The target is Protein yippee-like, from Bilateria.

Target sequence: MGVIFLEHIGGTRLFSCASCDTNLTNRGQLISTRFTGATGRAFLFNKVVNLNYSEVQDRVMLTGRHMVRDVSCKNCDAKLGWVYEFATDDNQRYKEGRVILERALVTESDGMGDNI

Starting binder sequence: MSEELKEAVRKQVEEIIEEYGNKKMALRFLKIVLELGEEYKSEEERKDMIDDAYYSIVSVIEEELKNQ

Predicted structure:
Amino acid sequence: MGVIFLEHIGGTRLFSCASCDTNLTNRGQLISTRFTGATGRAFLFNKVVNLNYSEVQDRVMLTGRHMVRDVSCKNCDAKLGWVYEFATDDNQRYKEGRVILERALVTESDGMGDNI
Amino acid sequence: MSEELKEAVRKQVEEIIEEYGNKKMALRFLKIVLELGEEYKSEEERKDMIDDAYYSIVSVIEEELKNQ
Repeated sequence: MGVIFLEHIGGTRLFSCASCDTNLTNRGQLISTRFTGATGRAFLFNKVVNLNYSEVQDRVMLTGRHMVRDVSCKNCDAKLGWVYEFATDDNQRYKEGRVILERALVTESDGMGDNI
Repeated sequence: MSEELKEAVRKQVEEIIEEYGNKKMALRFLKIVLELGEEYKSEEERKDMIDDAYYSIVSVIEEELKNQ
């Protein structure tokens, strides 16, 4: 039994924290690979588990005003990405509540469903 | 990229250097924009990429400053 309550999202083709291997999400939750963060490529996911969330930040961006939180691993506190909580422009609202994880900060594995 | 978007990036690079004193991260931001910009076909997608990259870079800088 760990000190921290951790979840497992299930599914196949899992994504885990690169620092501590905690399960975060799976390929079925992947919406887009065409995002960008400080380490380079980032991925947009519908649902991610085992995160800590920063306080909300209000940012004025080229694409409008956003409310944003940074996310980190619940187990090891490594920074992993961010979530857009709110966007003023309608064409940006598809990102609301969805988590961006930087590719370099996660590892993809085959999980339980890998069949060769 | 449009000339207007190039100018916005230039100002963001200058802001990272001048306001945050972090030339290294400014160069990283610029490199990201230039390397990934070829993959995006529309001006709106480029703005999204730049916003994400800029936010993420500044967030890293601000965290480093808090820990000093």

All structures and binding effects described here are computed predictions, not measurements.

## Variant 1

The starting binder is the first reference. E39Y/D51L/E62Y replaces three of its acidic residues: Glu39 and Glu62 pair with target Arg41 and Arg59, while Asp51 hydrogen-bonds to target Leu62 and Thr63. Our model suggests that these substitutions greatly hinder recognition, and no reliable complex emerges. Losing the carboxylates is a plausible cause, though their contributions cannot be separated.

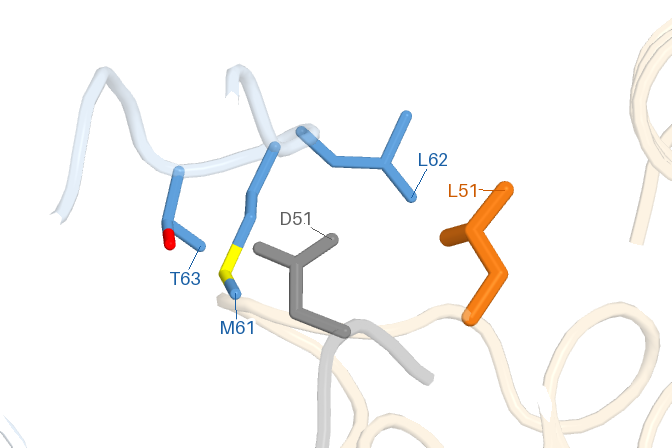
D51L overlaid on the reference pose near target Met61, Leu62 and Thr63, with the old side chain gray, the new orange and the target blue. The close-ups each come from a single predicted structure, whose polar contacts are dashed; the text counts only contacts that most of the models share.

## Variant 2

E39D/S56E/E62L alters the same two glutamates and Ser56, which sits against target Gly37, Ala38 and Trp82 and hydrogen-bonds to Glu102. This variant is predicted to engage the target far less strongly than the reference. Its placement is uncertain, but a glutamate at position 56 could crowd the site and repel target Glu102.

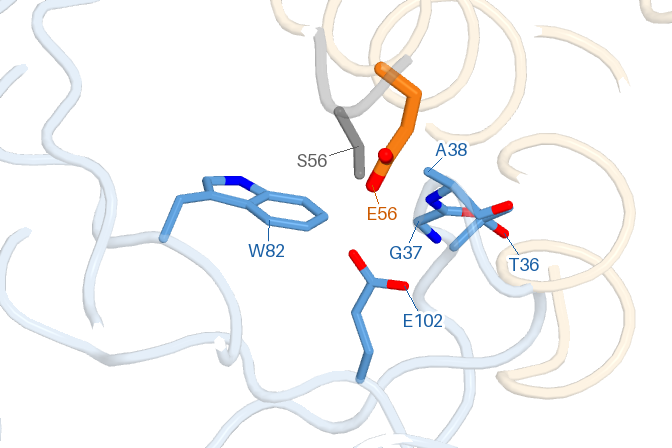
S56E overlaid on the reference pose near target Ala38, Trp82 and Glu102.

## Variant 3

Y55F/I57V removes the Tyr55 hydroxyl, which hydrogen-bonds to target Gln57 and Asp70, and shortens Ile57 beside target Ala38. Carrying both, the binder is expected to bind worse than the reference. Val57 still touches Ala38, and Phe55 retains most of the ring's packing, so the lost hydrogen bonds are the likelier cause.

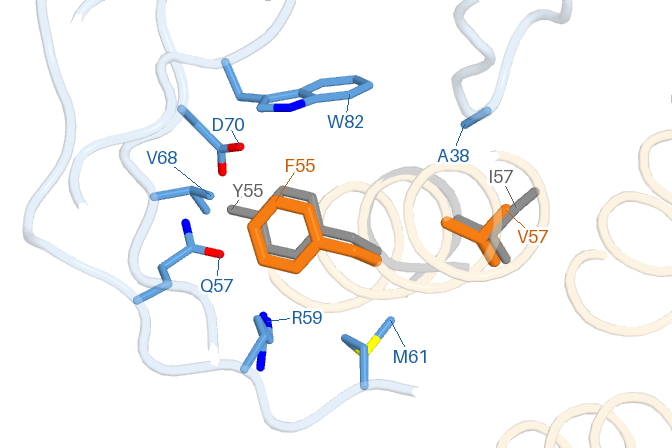
Y55F/I57V with target Ala38, Gln57, Asp70 and Trp82.

## Variant 4

E39D/K41D/D48A changes Glu39, which contacts target Arg34 and Arg41; Lys41, which has no lasting partner; and Asp48, which hydrogen-bonds to target Gln92. Our model suggests that the combination enhances recognition, and it becomes the reference. Asp39 preserves both interactions, Asp41 remains unpartnered, and Ala48 only grazes the target. Binder Leu36 gains contact with target Gly40, but the contacts offer no clear explanation for the improvement.

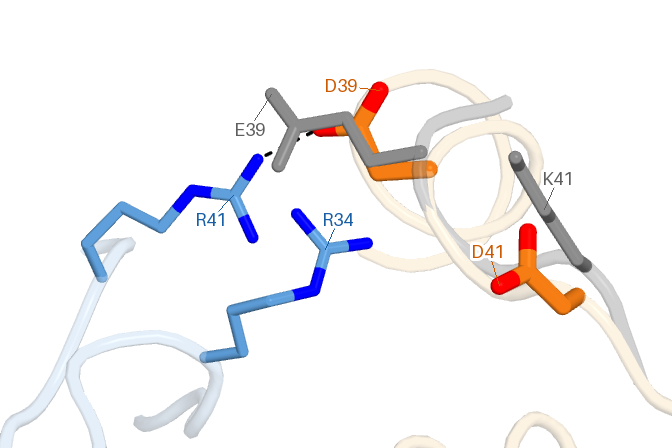
E39D/K41D with target Arg34 and Arg41.

## Variant 5

L5M/M49Y/Y55R replaces Leu5, which brushes target Leu62; Met49, which rests on target Thr36; and the extensively packed Tyr55. The variant is predicted to engage far less strongly than the reference. Arg55 forms a salt bridge with target Asp70, and Tyr49 reaches target Arg34, but binder Tyr40 loses its hold on that arginine. The new polar contacts apparently cannot repay what is displaced.

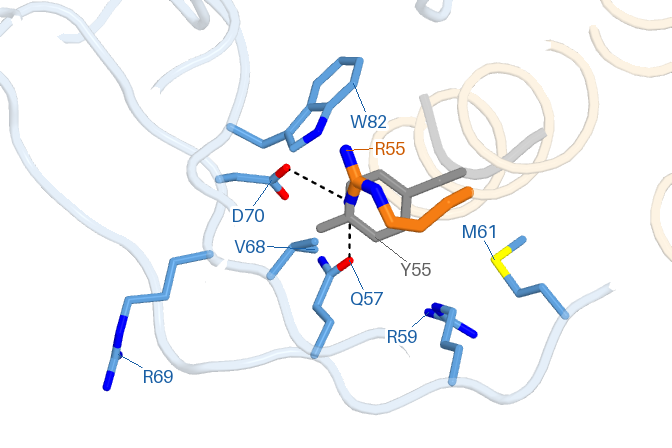
Y55R with target Gln57, Asp70 and Trp82.

## Variant 6

I32T/D51I/D52N alters Ile32, against target Ala38; Asp51, on the target's Met61–Thr63 loop; and Asp52, which touches target Trp82 and hydrogen-bonds to Tyr84. Carrying these, the binder is expected to bind far worse than the reference, with no dependable pose. Isoleucine cannot reproduce the side-chain hydrogen bonds of Asp51, which may contribute.

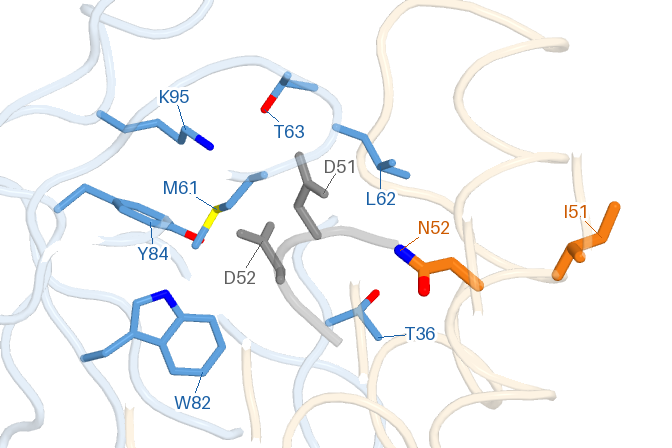
D51I/D52N overlaid on the reference pose near target Leu62, Thr63, Trp82 and Tyr84.

## Variant 7

E44Q/D51Y/D52M replaces the same aspartates along with Glu44, a hydrogen-bond partner of target Asn91. Our model suggests that this severely hinders recognition, leaving the complex poorly defined. Leucine, isoleucine and tyrosine at position 51 all accompany large losses, consistent with a need for a small hydrogen-bond acceptor, although none is tested alone.

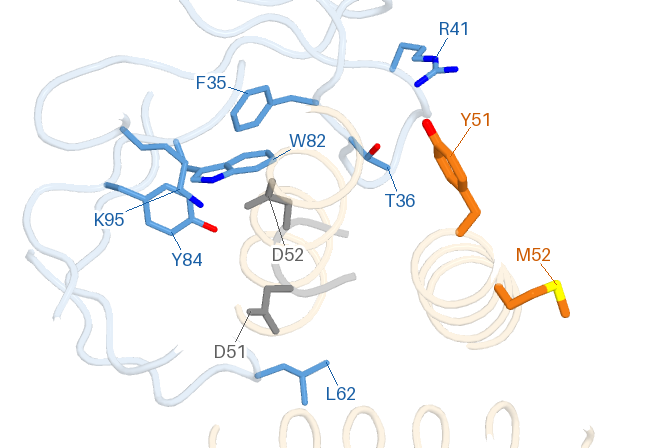
D51Y/D52M overlaid on the reference pose near target Leu62, Trp82 and Tyr84.

## Variant 8

E44Y/A53V exchanges Glu44, still bonded to target Asn91, and enlarges Ala53, which scarcely reaches target Thr36. The variant is predicted to engage more strongly than the reference and takes its place. Tyr44 lies against target Thr63, Asn91 and Gln92 and hydrogen-bonds to Asp89 and Gln92. Val53 packs against Thr36, and binder Asp52 gains a salt bridge to target Lys95. Either larger side chain may help by filling unused space.

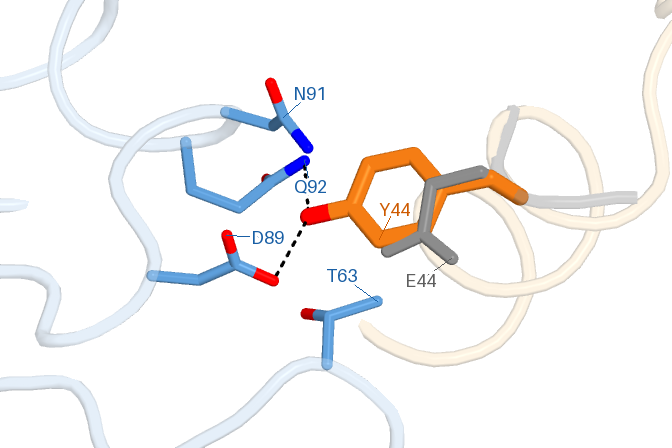
E44Y with target Thr63, Asp89, Asn91 and Gln92.

## Variant 9

Q12N/K47L changes Gln12, which grazes target Leu62, and Lys47, which lies along target Leu62 and Thr63. Carrying this pair, the binder is expected to bind far worse than the reference. Asn12 makes no stable contact, Leu47 only skims the loop, and the salt bridge from Asp52 to target Lys95 disappears. Lysine's long, flexible chain may fit here better than branched leucine.

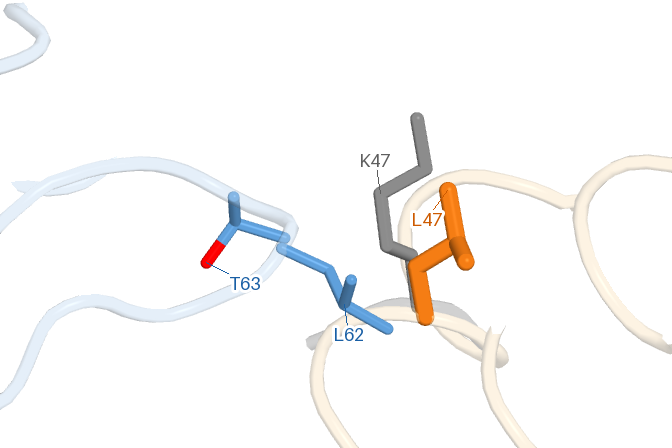
K47L with target Leu62 and Thr63.

## Variant 10

L36N/K47L/D52M replaces Leu36, which packs against target Thr36, Gly40 and Arg41, together with Lys47 and the salt-bridged Asp52. Our model suggests that these substitutions greatly hinder recognition. No trustworthy pose results, but making a packing residue polar while removing a paired charge could weaken separate parts of the interface.

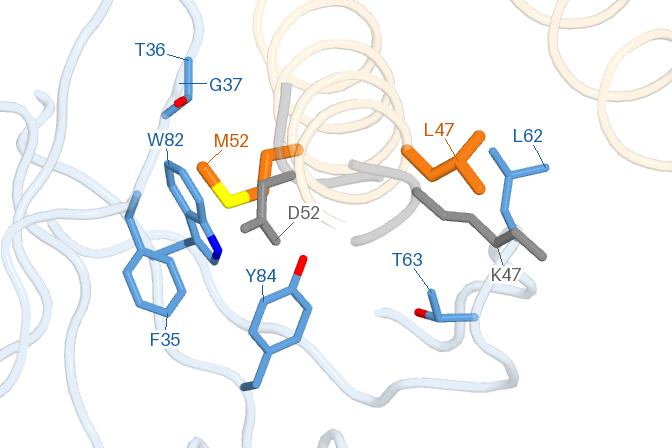
K47L/D52M overlaid on the reference pose near target Leu62, Thr63, Trp82 and Tyr84.

## Variant 11

A8V/Y40S/K47I changes Ala8 and Lys47, both against target Leu62, and Tyr40, which hydrogen-bonds to target Thr36 and the Arg34 backbone. The variant is predicted to engage far less strongly than the reference and cannot be placed reliably. Serine probably lacks tyrosine's reach, and the two branched replacements may fit poorly around Leu62.

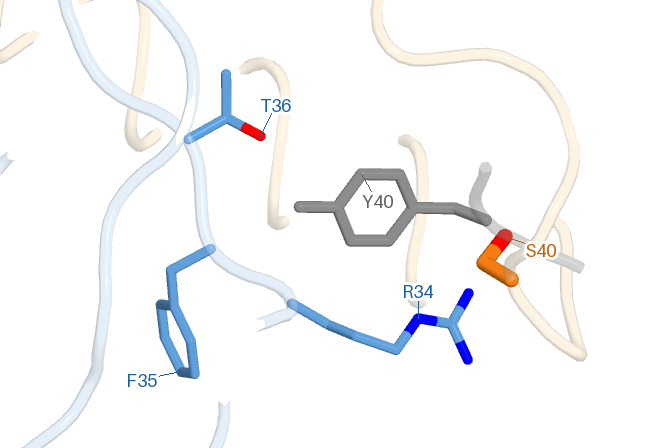
Y40S overlaid on the reference pose near target Arg34, Phe35 and Thr36.

## Variant 12

L36I/Y40Q/Y44H alters Leu36 and Tyr40, which both meet target Thr36, and Tyr44, on the target's Asp89–Gln92 segment. Carrying these, the binder is expected to bind far worse than the reference. Ile36 loses steady contact, Gln40 merely brushes target Arg34, and His44 keeps target Asn91 and Gln92 but loses Thr63 and Asp89. Shape seems to matter even when the chemistry stays similar.

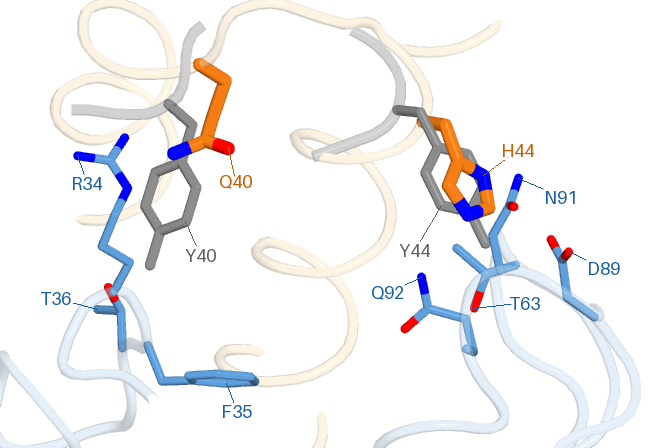
Y40Q/Y44H with target Arg34, Thr36, Asp89, Asn91 and Gln92.

## Variant 13

D39P/Y40F/Y55I replaces Asp39, paired with target Arg41, and two tyrosines whose hydrogen-bond partners include target Thr36 and Asp70. Our model suggests that this severely hinders recognition, with no convincing complex. Likely reasons include losing a charge and two hydroxyls, and proline may also distort the end of the binder's second helix.

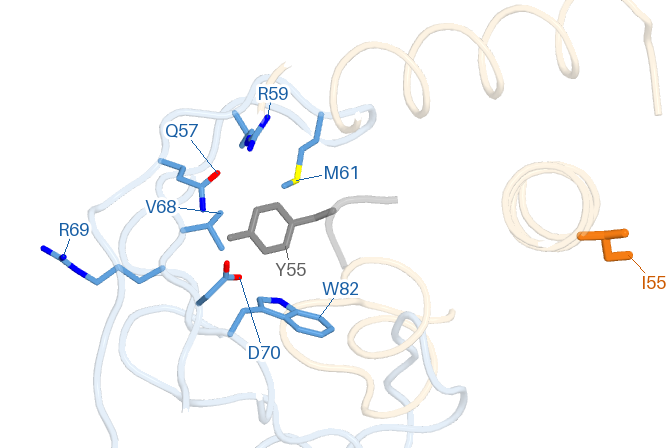
Y55I overlaid on the reference pose near target Gln57, Asp70 and Trp82.

## Variant 14

I32V/K47L trims Ile32 beside target Ala38 and again replaces Lys47 on target Leu62 and Thr63. The variant is predicted to engage far less strongly than the reference. Val32 makes only glancing contacts, and Leu47 retains just Leu62. Looser packing against two target loops may account for the loss.

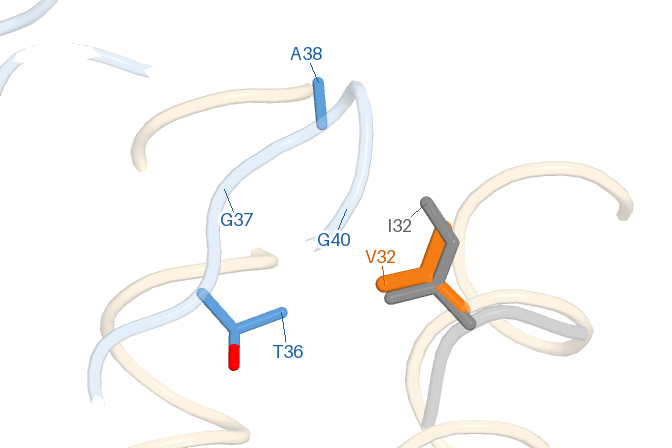
I32V with target Thr36, Gly37, Ala38 and Gly40.

## Variant 15

Q12L/D52N/Y55F changes the peripheral Gln12, neutralizes Asp52 opposite target Lys95, and removes the Tyr55 hydroxyl facing target Gln57 and Asp70. Carrying these, the binder is expected to bind far worse than the reference. Leu12 has no steady partner, Asn52 keeps its bond to target Tyr84 but loses the salt bridge, and Phe55 forms neither hydrogen bond. These polar losses probably outweigh contacts gained elsewhere.

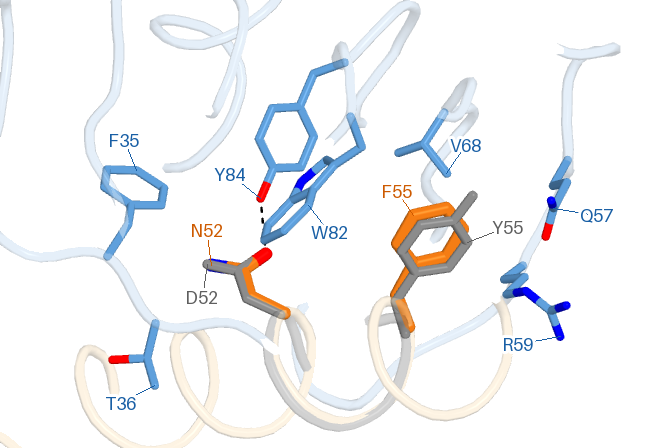
D52N/Y55F with target Gln57, Trp82 and Tyr84.

## Variant 16

I32V/L36N changes two residues, a helical turn apart, that cover the target's Thr36–Arg41 segment. Our model suggests that the pair greatly hinders recognition, and the binding mode is unresolved. A smaller side chain beside a polar one probably erodes the nonpolar surface on which this segment rests.

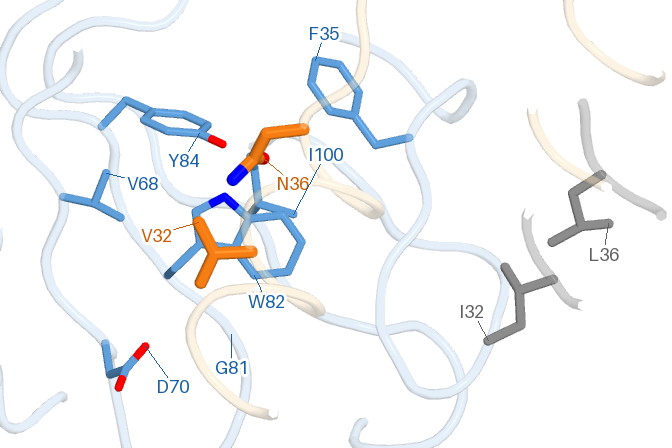
I32V/L36N overlaid on the reference pose, with target Phe35, Trp82 and Tyr84.

## The resulting design

The best design is variant 8, which carries E39D/K41D/E44Y/D48A/A53V and is predicted to bind far better than the starting binder.

Final binder sequence: MSEELKEAVRKQVEEIIEEYGNKKMALRFLKIVLELGEDYDSEYERKAMIDDVYYSIVSVIEEELKNQ

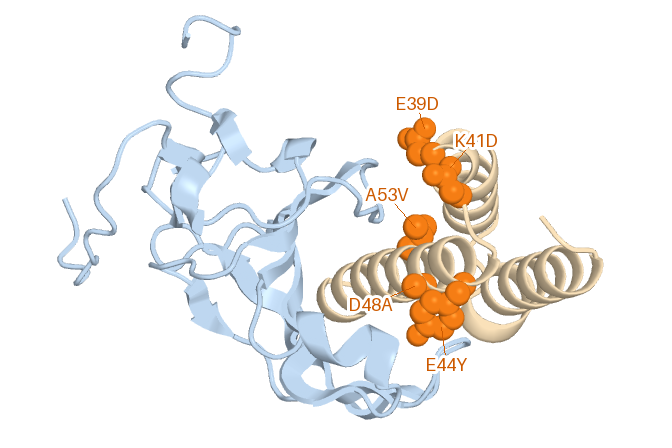
The final complex, with the target pale blue, the binder pale orange and side chains that differ from the start as orange spheres.

The predictions favor a third helix that combines packing with precise polar contacts. Binder Asp51 hydrogen-bonds to the target's Leu62–Thr63 backbone, Asp52 meets target Tyr84 and Lys95, and Tyr55 offers a ring to target Val68 and Trp82 and a hydroxyl to Gln57 and Asp70. Tyrosine at 44, a long lysine at 47, valine at 53 and a small serine at 56 complete this face. Against the target's Arg34–Arg41 segment, the favored binder has nonpolar Ile32 and Leu36, an acid at 39 and tyrosine at 40.

Because substitutions always come in groups, each individual preference is an inference. Together, the predictions argue against removing the carboxylates at 51 and 52, replacing the interface tyrosines, putting branched side chains at 47, or shrinking or reshaping those at 32 and 36.